Designing a nanobody against the toxin HigB-2

The starting design is a nanobody with no dependable predicted position on its target, the toxin HigB-2. All structures and outcomes here are computed by comparing modelled interfaces, not measured.

Target: MLFIETSIFTKQIKELVSDEEYRQLQQDLLVQPDKGDLIKNGGGIRKVRCAQGNKGKSGGIRVIYYWVTEDDQIFFLVAYPKSTKDNLTDKETSILRQLVKEQFHG

Starting nanobody: EVQLVESGGGLVQPGGSLTLSCAASGFSVIAYNLAWYRQAPGKKRELVAGVTYEGKTNYMDSVKGRFTISRDNAKNSVYLQMNSLRAEDTAVYYCAAEFMLGDEPDYWGQGTLVTVSS

Co-folded model of the target and the binder:
Amino acid sequence: MLFIETSIFTKQIKELVSDEEYRQLQQDLLVQPDKGDLIKNGGGIRKVRCAQGNKGKSGGIRVIYYWVTEDDQIFFLVAYPKSTKDNLTDKETSILRQLVKEQFHG
Amino acid sequence: EVQLVESGGGLVQPGGSLTLSCAASGFSVIAYNLAWYRQAPGKKRELVAGVTYEGKTNYMDSVKGRFTISRDNAKNSVYLQMNSLRAEDTAVYYCAAEFMLGDEPDYWGQGTLVTVSS
């Protein structure tokens, strides 16, 4: 399993969670790459919760990622606190879908 | 390599107009908020105008109605149309790009000088 990150995700994840919490997220996705829910009209992008300290299920951060099934890769796109943003808009979803296409379809 | 390259700066009389252009290379602007900042001598750099990845615009109060920001994702570019220029608009203008959902610019251009003088 290869993990790839956008430059913004790299900054966001370091600011939002500990290295141990990020490792646990990576381990969870290594075991179950489809753990995150598919985002409607996202072309395969998914959303998953990453725990942040001792916050419950209503807390923590939202991680948006794409699972490249043919190459066994995870592409992390963005991360943000659930308190600041509930769901991606349709426009945001469309832009991230296009970004994934450019990354893997040239 | 990632670059933002500004052009279109120059010397213009008060009341005149200029169009600034910024071309991005090494990345696609589609997922970025784009902005123009300016810095006059002895002052801090300030946000002049922004356009989000969704196409929503914002402007500092002193330029509203005079400046228009636009983006052209197909040309990987952002523009600033500056009308009714005033002496206080004299500054180095910088293009900036911030990945969507970010909180600060990731990339900066080197700047283009705009001088408004008689």

Numbering runs sequentially along each chain, not by an antibody scheme. Each step makes substitutions in the template, the best nanobody so far.

Problem 1. With the nanobody unplaced, its Glu54 in CDR2 and Met100 in CDR3 have no assignable contacts. What do E54N and M100H do?

Solution. The variant ranks lower and is set aside. It is also unplaced, so no contacts explain the difference.

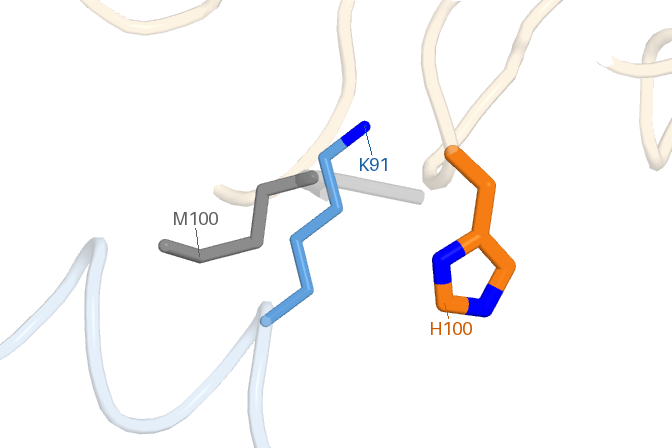
M100H near target Lys91, with the old side chain gray, the new one orange and target residues blue. Here and below, any dashes link polar atoms that lie close in one sampled model; only those that persist from model to model count as bonds in the text.

Problem 2. Phe99 and Pro105 in CDR3 likewise have no defined partners. How do F99H and P105I fare?

Solution. Predicted affinity increases, and both enter the template. The nanobody now docks clearly, with His99 against target Ile8 and Ile105 grazing Lys11 on the same helix. Removing proline may free the loop to fit, or histidine may suit the site better; this step cannot separate the two.

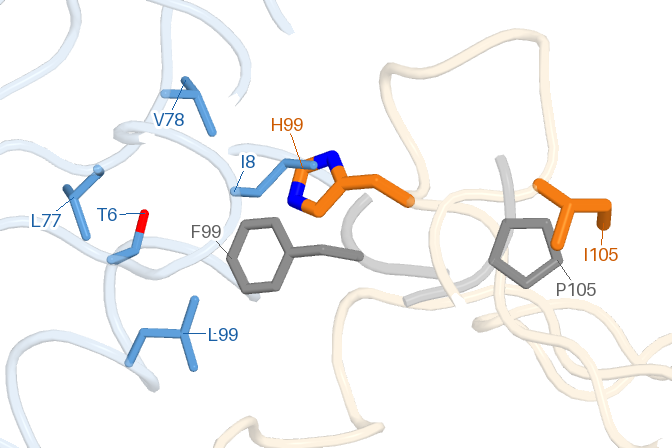
F99H and P105I with target Thr6, Ile8, Leu77, Val78 and Leu99.

Problem 3. Ser28 in CDR1 brushes target Leu99 and Glu102, while Tyr53 in CDR2 rests on target Lys91. What follows from S28I and Y53F?

Solution. The pair is computed to be unfavorable and is dropped. Ile28 keeps the faint contacts, Phe53 adds target Glu92 and Ile95, and binder His99 reaches target Val78. However, binder Ile30 leaves target Gln98 and Leu99, a loss that may outweigh the gains.

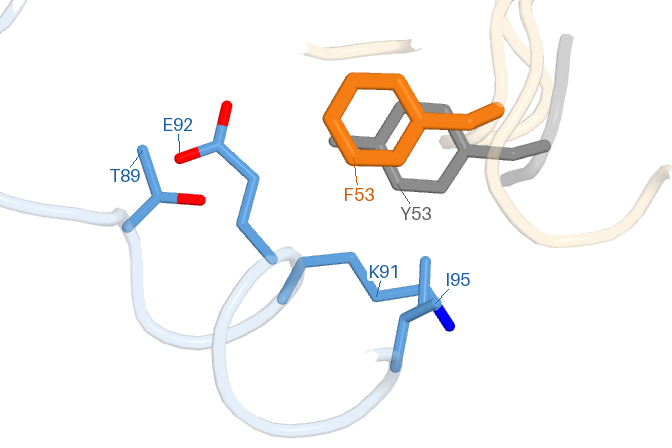
Y53F with target Thr89, Lys91, Glu92 and Ile95.

Problem 4. Binder Met100 lies against Glu92, Ile95 and Leu96 on a target helix, while Ser28 skims target Leu99 and Glu102. What about S28K with M100Y?

Solution. This variant is predicted to bind much more weakly, so the template stays. It has no reliable placement. A rigid tyrosine ring may not fit where flexible methionine does, though Lys28 could also be responsible.

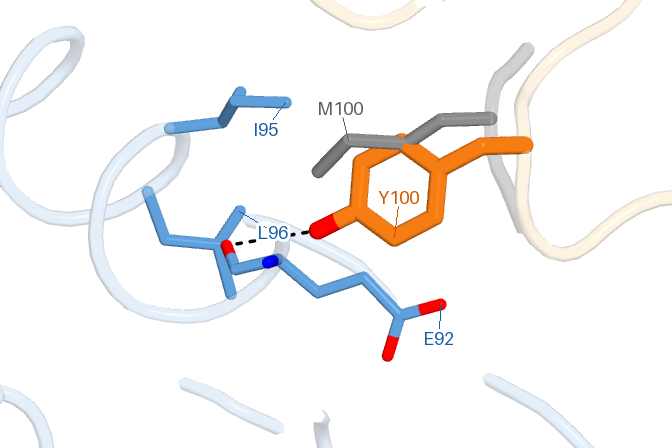
M100Y with target Glu92, Ile95 and Leu96.

Problem 5. Val29 in CDR1 has no consistent target contact, and binder Glu54 leans on target Lys91. How do V29I and E54D compare?

Solution. They rank lower and are not kept. Ile29 still has no steady partner, while Asp54 stays against Lys91 and adds a salt bridge to it. The contacts do not explain the decline: a new charge pair is no guarantee of improvement.

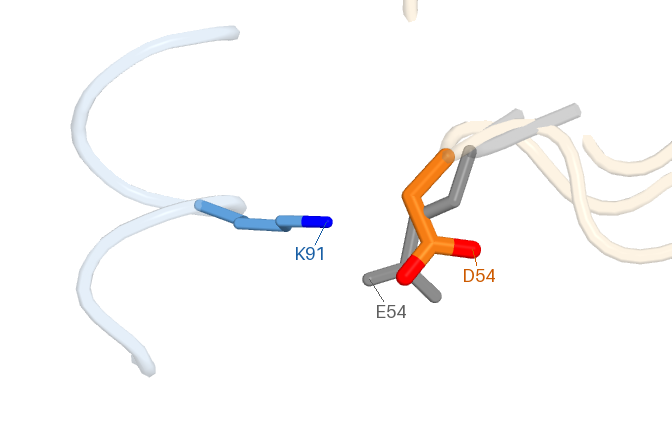
E54D with target Lys91.

Problem 6. Phe27 in CDR1 only just reaches target Ser7. What does F27Q do?

Solution. It is predicted to diminish binding, and Phe27 stays. Gln27 meets target Thr6 and hydrogen bonds to the Ser7 backbone, and the backbone of binder Glu1 also bonds to Ser7. Yet binder Tyr107 loses its own hydrogen bond to Ser7, which may be the more valuable one.

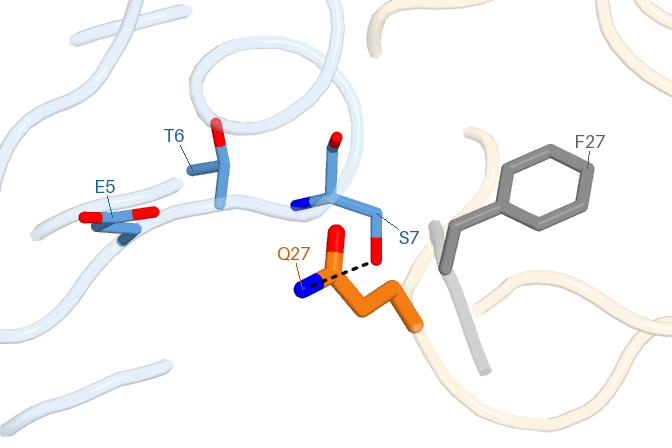
F27Q with target Glu5, Thr6 and Ser7.

Problem 7. Ile30 in CDR1 nestles against target Ile95, Gln98 and Leu99, and binder Ile105 grazes target Lys11. What is the effect of I30H and I105E?

Solution. Predicted affinity decreases sharply, and neither is retained. The docking becomes uncertain. Polar histidine probably suits this largely hydrophobic helical patch poorly, although the new charge at position 105 may contribute.

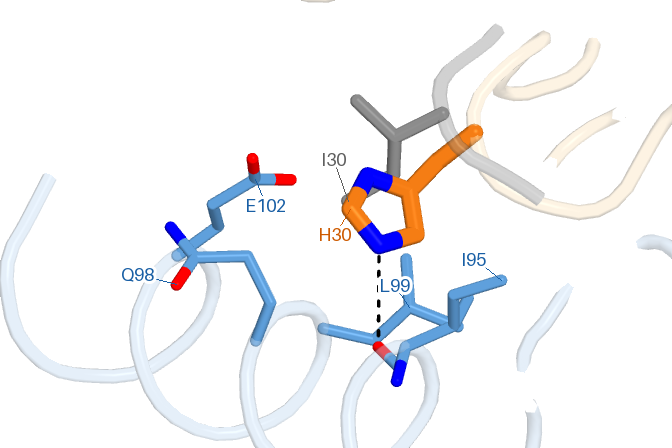
I30H with target Ile95, Gln98, Leu99 and Glu102.

Problem 8. Binder Tyr53 lies against target Lys91. What happens with Y53A alone?

Solution. The design ranks far lower, so tyrosine remains. No clear binding position survives. A methyl group presumably cannot replace the broad surface that the ring offers to lysine's long side chain.

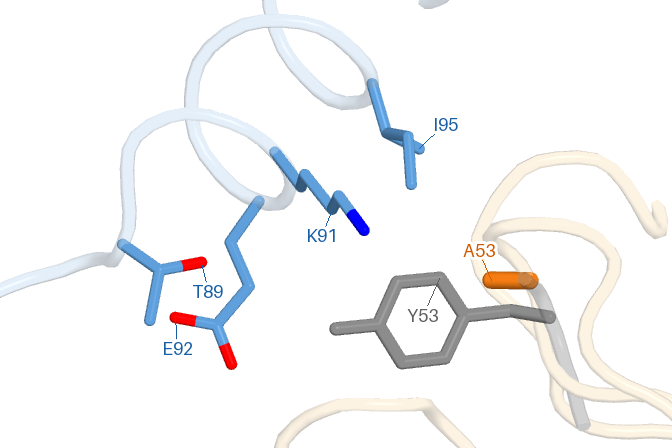
Y53A with target Thr89, Lys91, Glu92 and Ile95.

Problem 9. Binder Ile30 covers target Ile95, Gln98 and Leu99, and binder His99 meets target Ile8. How does I30H fare alongside H99Y?

Solution. The combination is computed to be strongly unfavorable and is discarded. Again the nanobody cannot be placed reliably. Both His30 variants share this fate, which casts suspicion on that substitution, but neither isolates it.

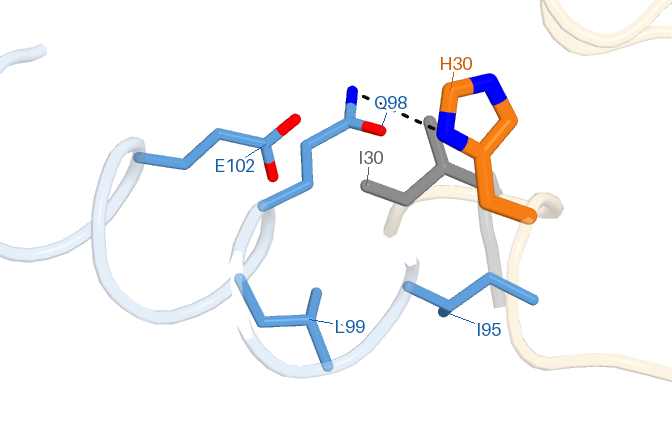
I30H beside target Ile95, Gln98, Leu99 and Glu102.

Problem 10. Y53E puts a negative charge where binder Tyr53 touches the positive target Lys91. What results?

Solution. Binding is predicted to be far weaker, and the template stands. The model finds no dependable arrangement. Taken with Y53A, this suggests that the position needs bulk and nonpolar surface more than an opposite charge.

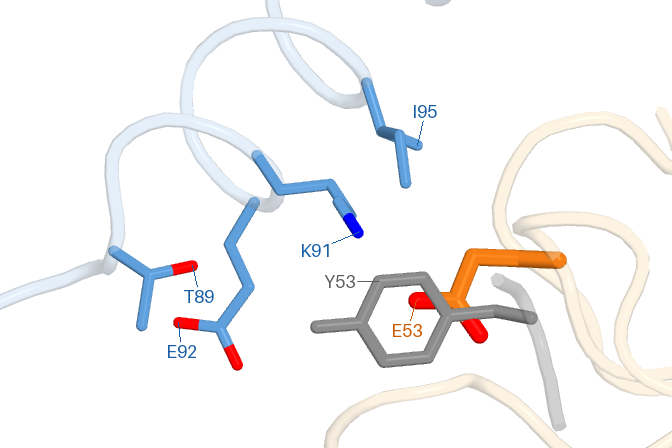
Y53E with target Thr89, Lys91, Glu92 and Ile95.

Problem 11. Neither Asn33 in CDR1 nor Asp103 in CDR3 touches the target consistently. What do N33S and D103T do?

Solution. Together they are predicted to boost binding, and both join the template. Neither new residue has a steady contact, but the backbone of binder Asp106 gains a hydrogen bond to target Lys11. The benefit may be indirect, through loop shape.

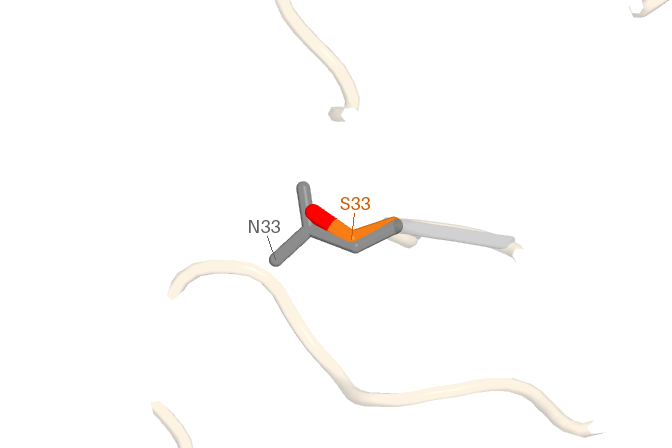
N33S, with no target residue near enough to be drawn.

Problem 12. Gly102 in CDR3 has no regular partner on the target. How does G102S fare?

Solution. It is computed to be favorable and is carried forward. Ser102 lightly touches target Ile8, while binder Leu101 gives up target Leu88 and Glu92. These contacts hardly account for the gain; serine, being less flexible than glycine, may steady the loop.

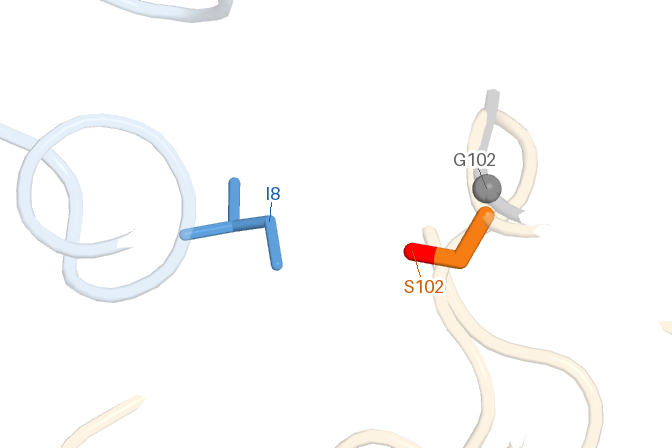
G102S with target Ile8.

Problem 13. Binder Tyr53 now rests on both Lys91 and Ile95 of the target. What does Y53I change?

Solution. Predicted affinity decreases, so tyrosine stays. Ile53 keeps both partners, and binder Leu101 regains target Leu88. The loss is milder than with alanine or glutamate, suggesting that hydrophobic bulk does part of tyrosine's job.

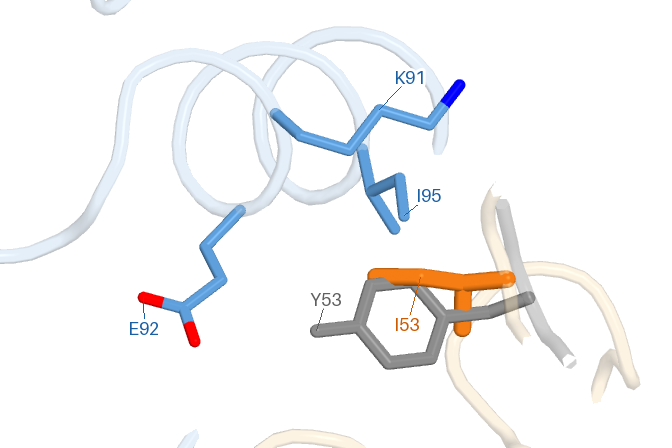
Y53I with target Lys91, Glu92 and Ile95.

Problem 14. Ala31 in CDR1 skims target Ile95 and Leu99, and binder Met100 sits on target Glu92, Ile95 and Leu96. What comes of A31I and M100K?

Solution. The pair ranks much lower and is rejected. The complex loses its defined arrangement. Lysine may bring a charge onto nonpolar Ile95 and Leu96 that Glu92 cannot offset, or the larger Ile31 may crowd the helix.

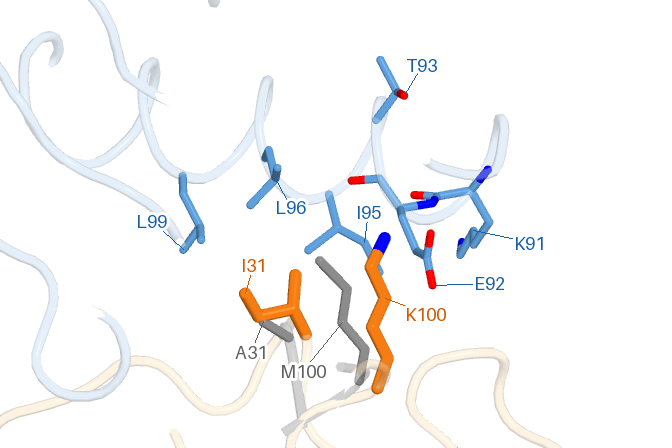
M100K and A31I with target residues including Glu92, Ile95, Leu96 and Leu99.

Problem 15. Binder Ser28 brushes target Leu99 and Glu102, and binder Ser102 brushes target Ile8. What about S28G and S102G?

Solution. They are predicted to diminish binding greatly, and both serines stay. Neither glycine holds a contact, although binder Tyr53 now meets and hydrogen bonds to target Glu92, and binder Leu101 reaches target Leu88. S102G reverses an earlier gain, and a second glycine may loosen CDR1 as well.

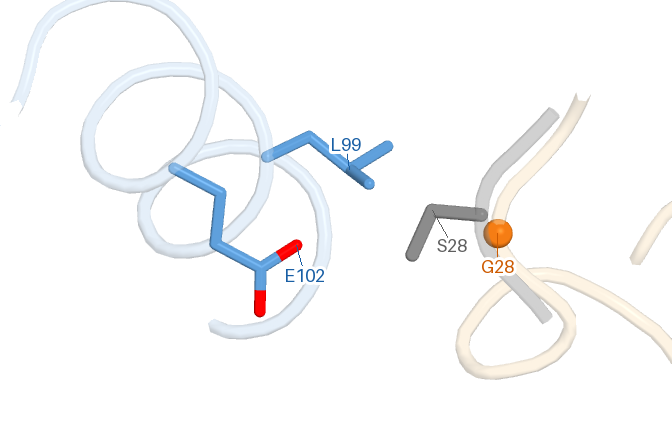
S28G with target Leu99 and Glu102.

Problem 16. Binder Glu54 contacts target Lys91, and Tyr107 in CDR3 hydrogen bonds to target Ser7. How do E54S and Y107N perform?

Solution. Predicted affinity falls steeply, leaving the template unchanged. The nanobody's position becomes doubtful. Both side chains are shorter and may no longer reach their partners, but their separate effects are unknown.

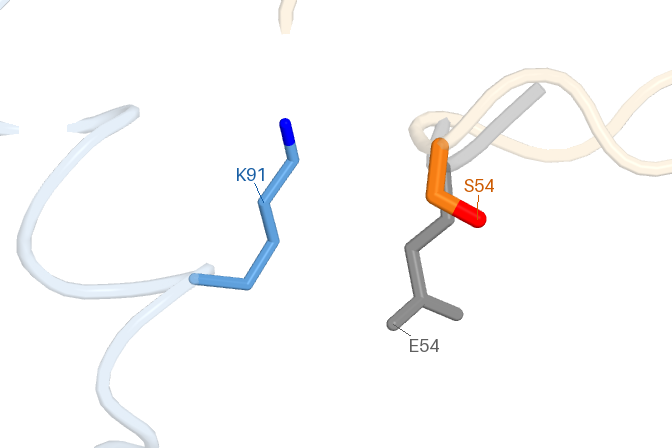
E54S with target Lys91.

Problem 17. Binder Ile30 still lies across target Ile95, Gln98 and Leu99. What does I30A do by itself?

Solution. It is computed to be highly unfavorable and is not adopted. Ala30 keeps only a glancing contact with Ile95, while binder Leu101 picks up target Leu88. Isoleucine's hydrophobic bulk appears necessary to cover this face of the helix.

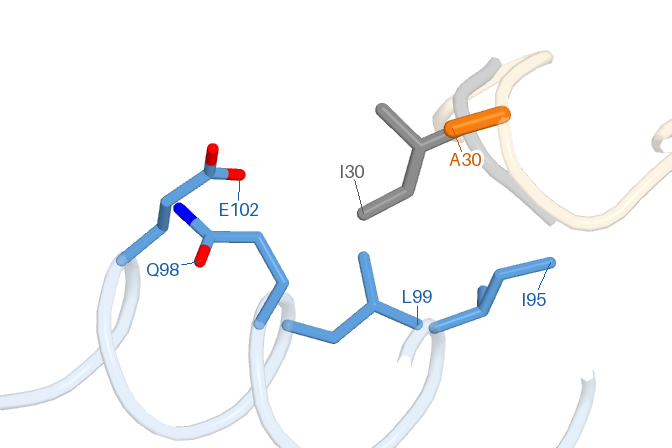
I30A with target Ile95, Gln98, Leu99 and Glu102.

The best design is the template from step 12, carrying N33S, F99H, G102S, D103T and P105I. It ranks far higher than the start, and its interface is predicted with confidence.

Final nanobody: EVQLVESGGGLVQPGGSLTLSCAASGFSVIAYSLAWYRQAPGKKRELVAGVTYEGKTNYMDSVKGRFTISRDNAKNSVYLQMNSLRAEDTAVYYCAAEHMLSTEIDYWGQGTLVTVSS

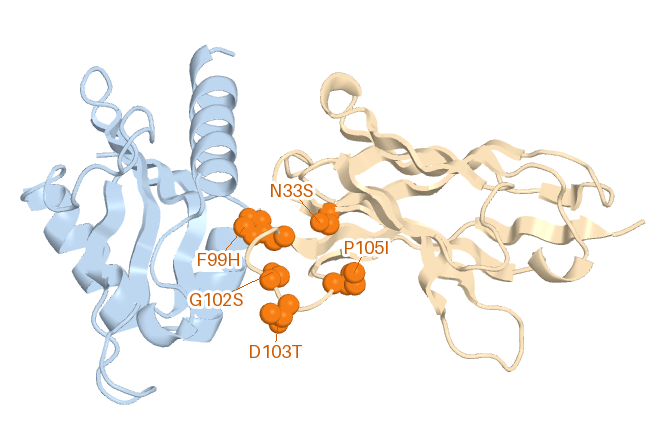
The whole final complex, with the target pale blue, the binder pale orange and side chains that differ from the start as orange spheres.

The predictions favor a binder that covers the target helix from Lys91 to Leu99 with sizeable, mostly nonpolar side chains. The clearest evidence is for binder Ile30, against target Ile95, Gln98 and Leu99, and for aromatic Tyr53, against target Lys91 and Ile95. Flexible Met100 covers target Glu92, Ile95 and Leu96, and Glu54 adjoins target Lys91, though these two binder positions are only ever varied alongside others.

CDR3 supplies the rest of the modelled interface. His99 and Asp106 meet target Ile8, Asp106 forms a salt bridge with target Lys11, Tyr107 hydrogen bonds to target Ser7, and hydrophobic Leu101 lies on target Val78, Tyr80 and Lys85. Loop residues with little direct contact also count, with serine favored over glycine at binder position 102.

The predictions argue against shrinking binder Ile30 or replacing Tyr53 with a small, acidic or aliphatic residue. Less certainly, they disfavor histidine at 30, a ring or a charge at 100, and losing the Tyr107 hydrogen bond. They tend to reward preserving these anchors over simply adding new contacts.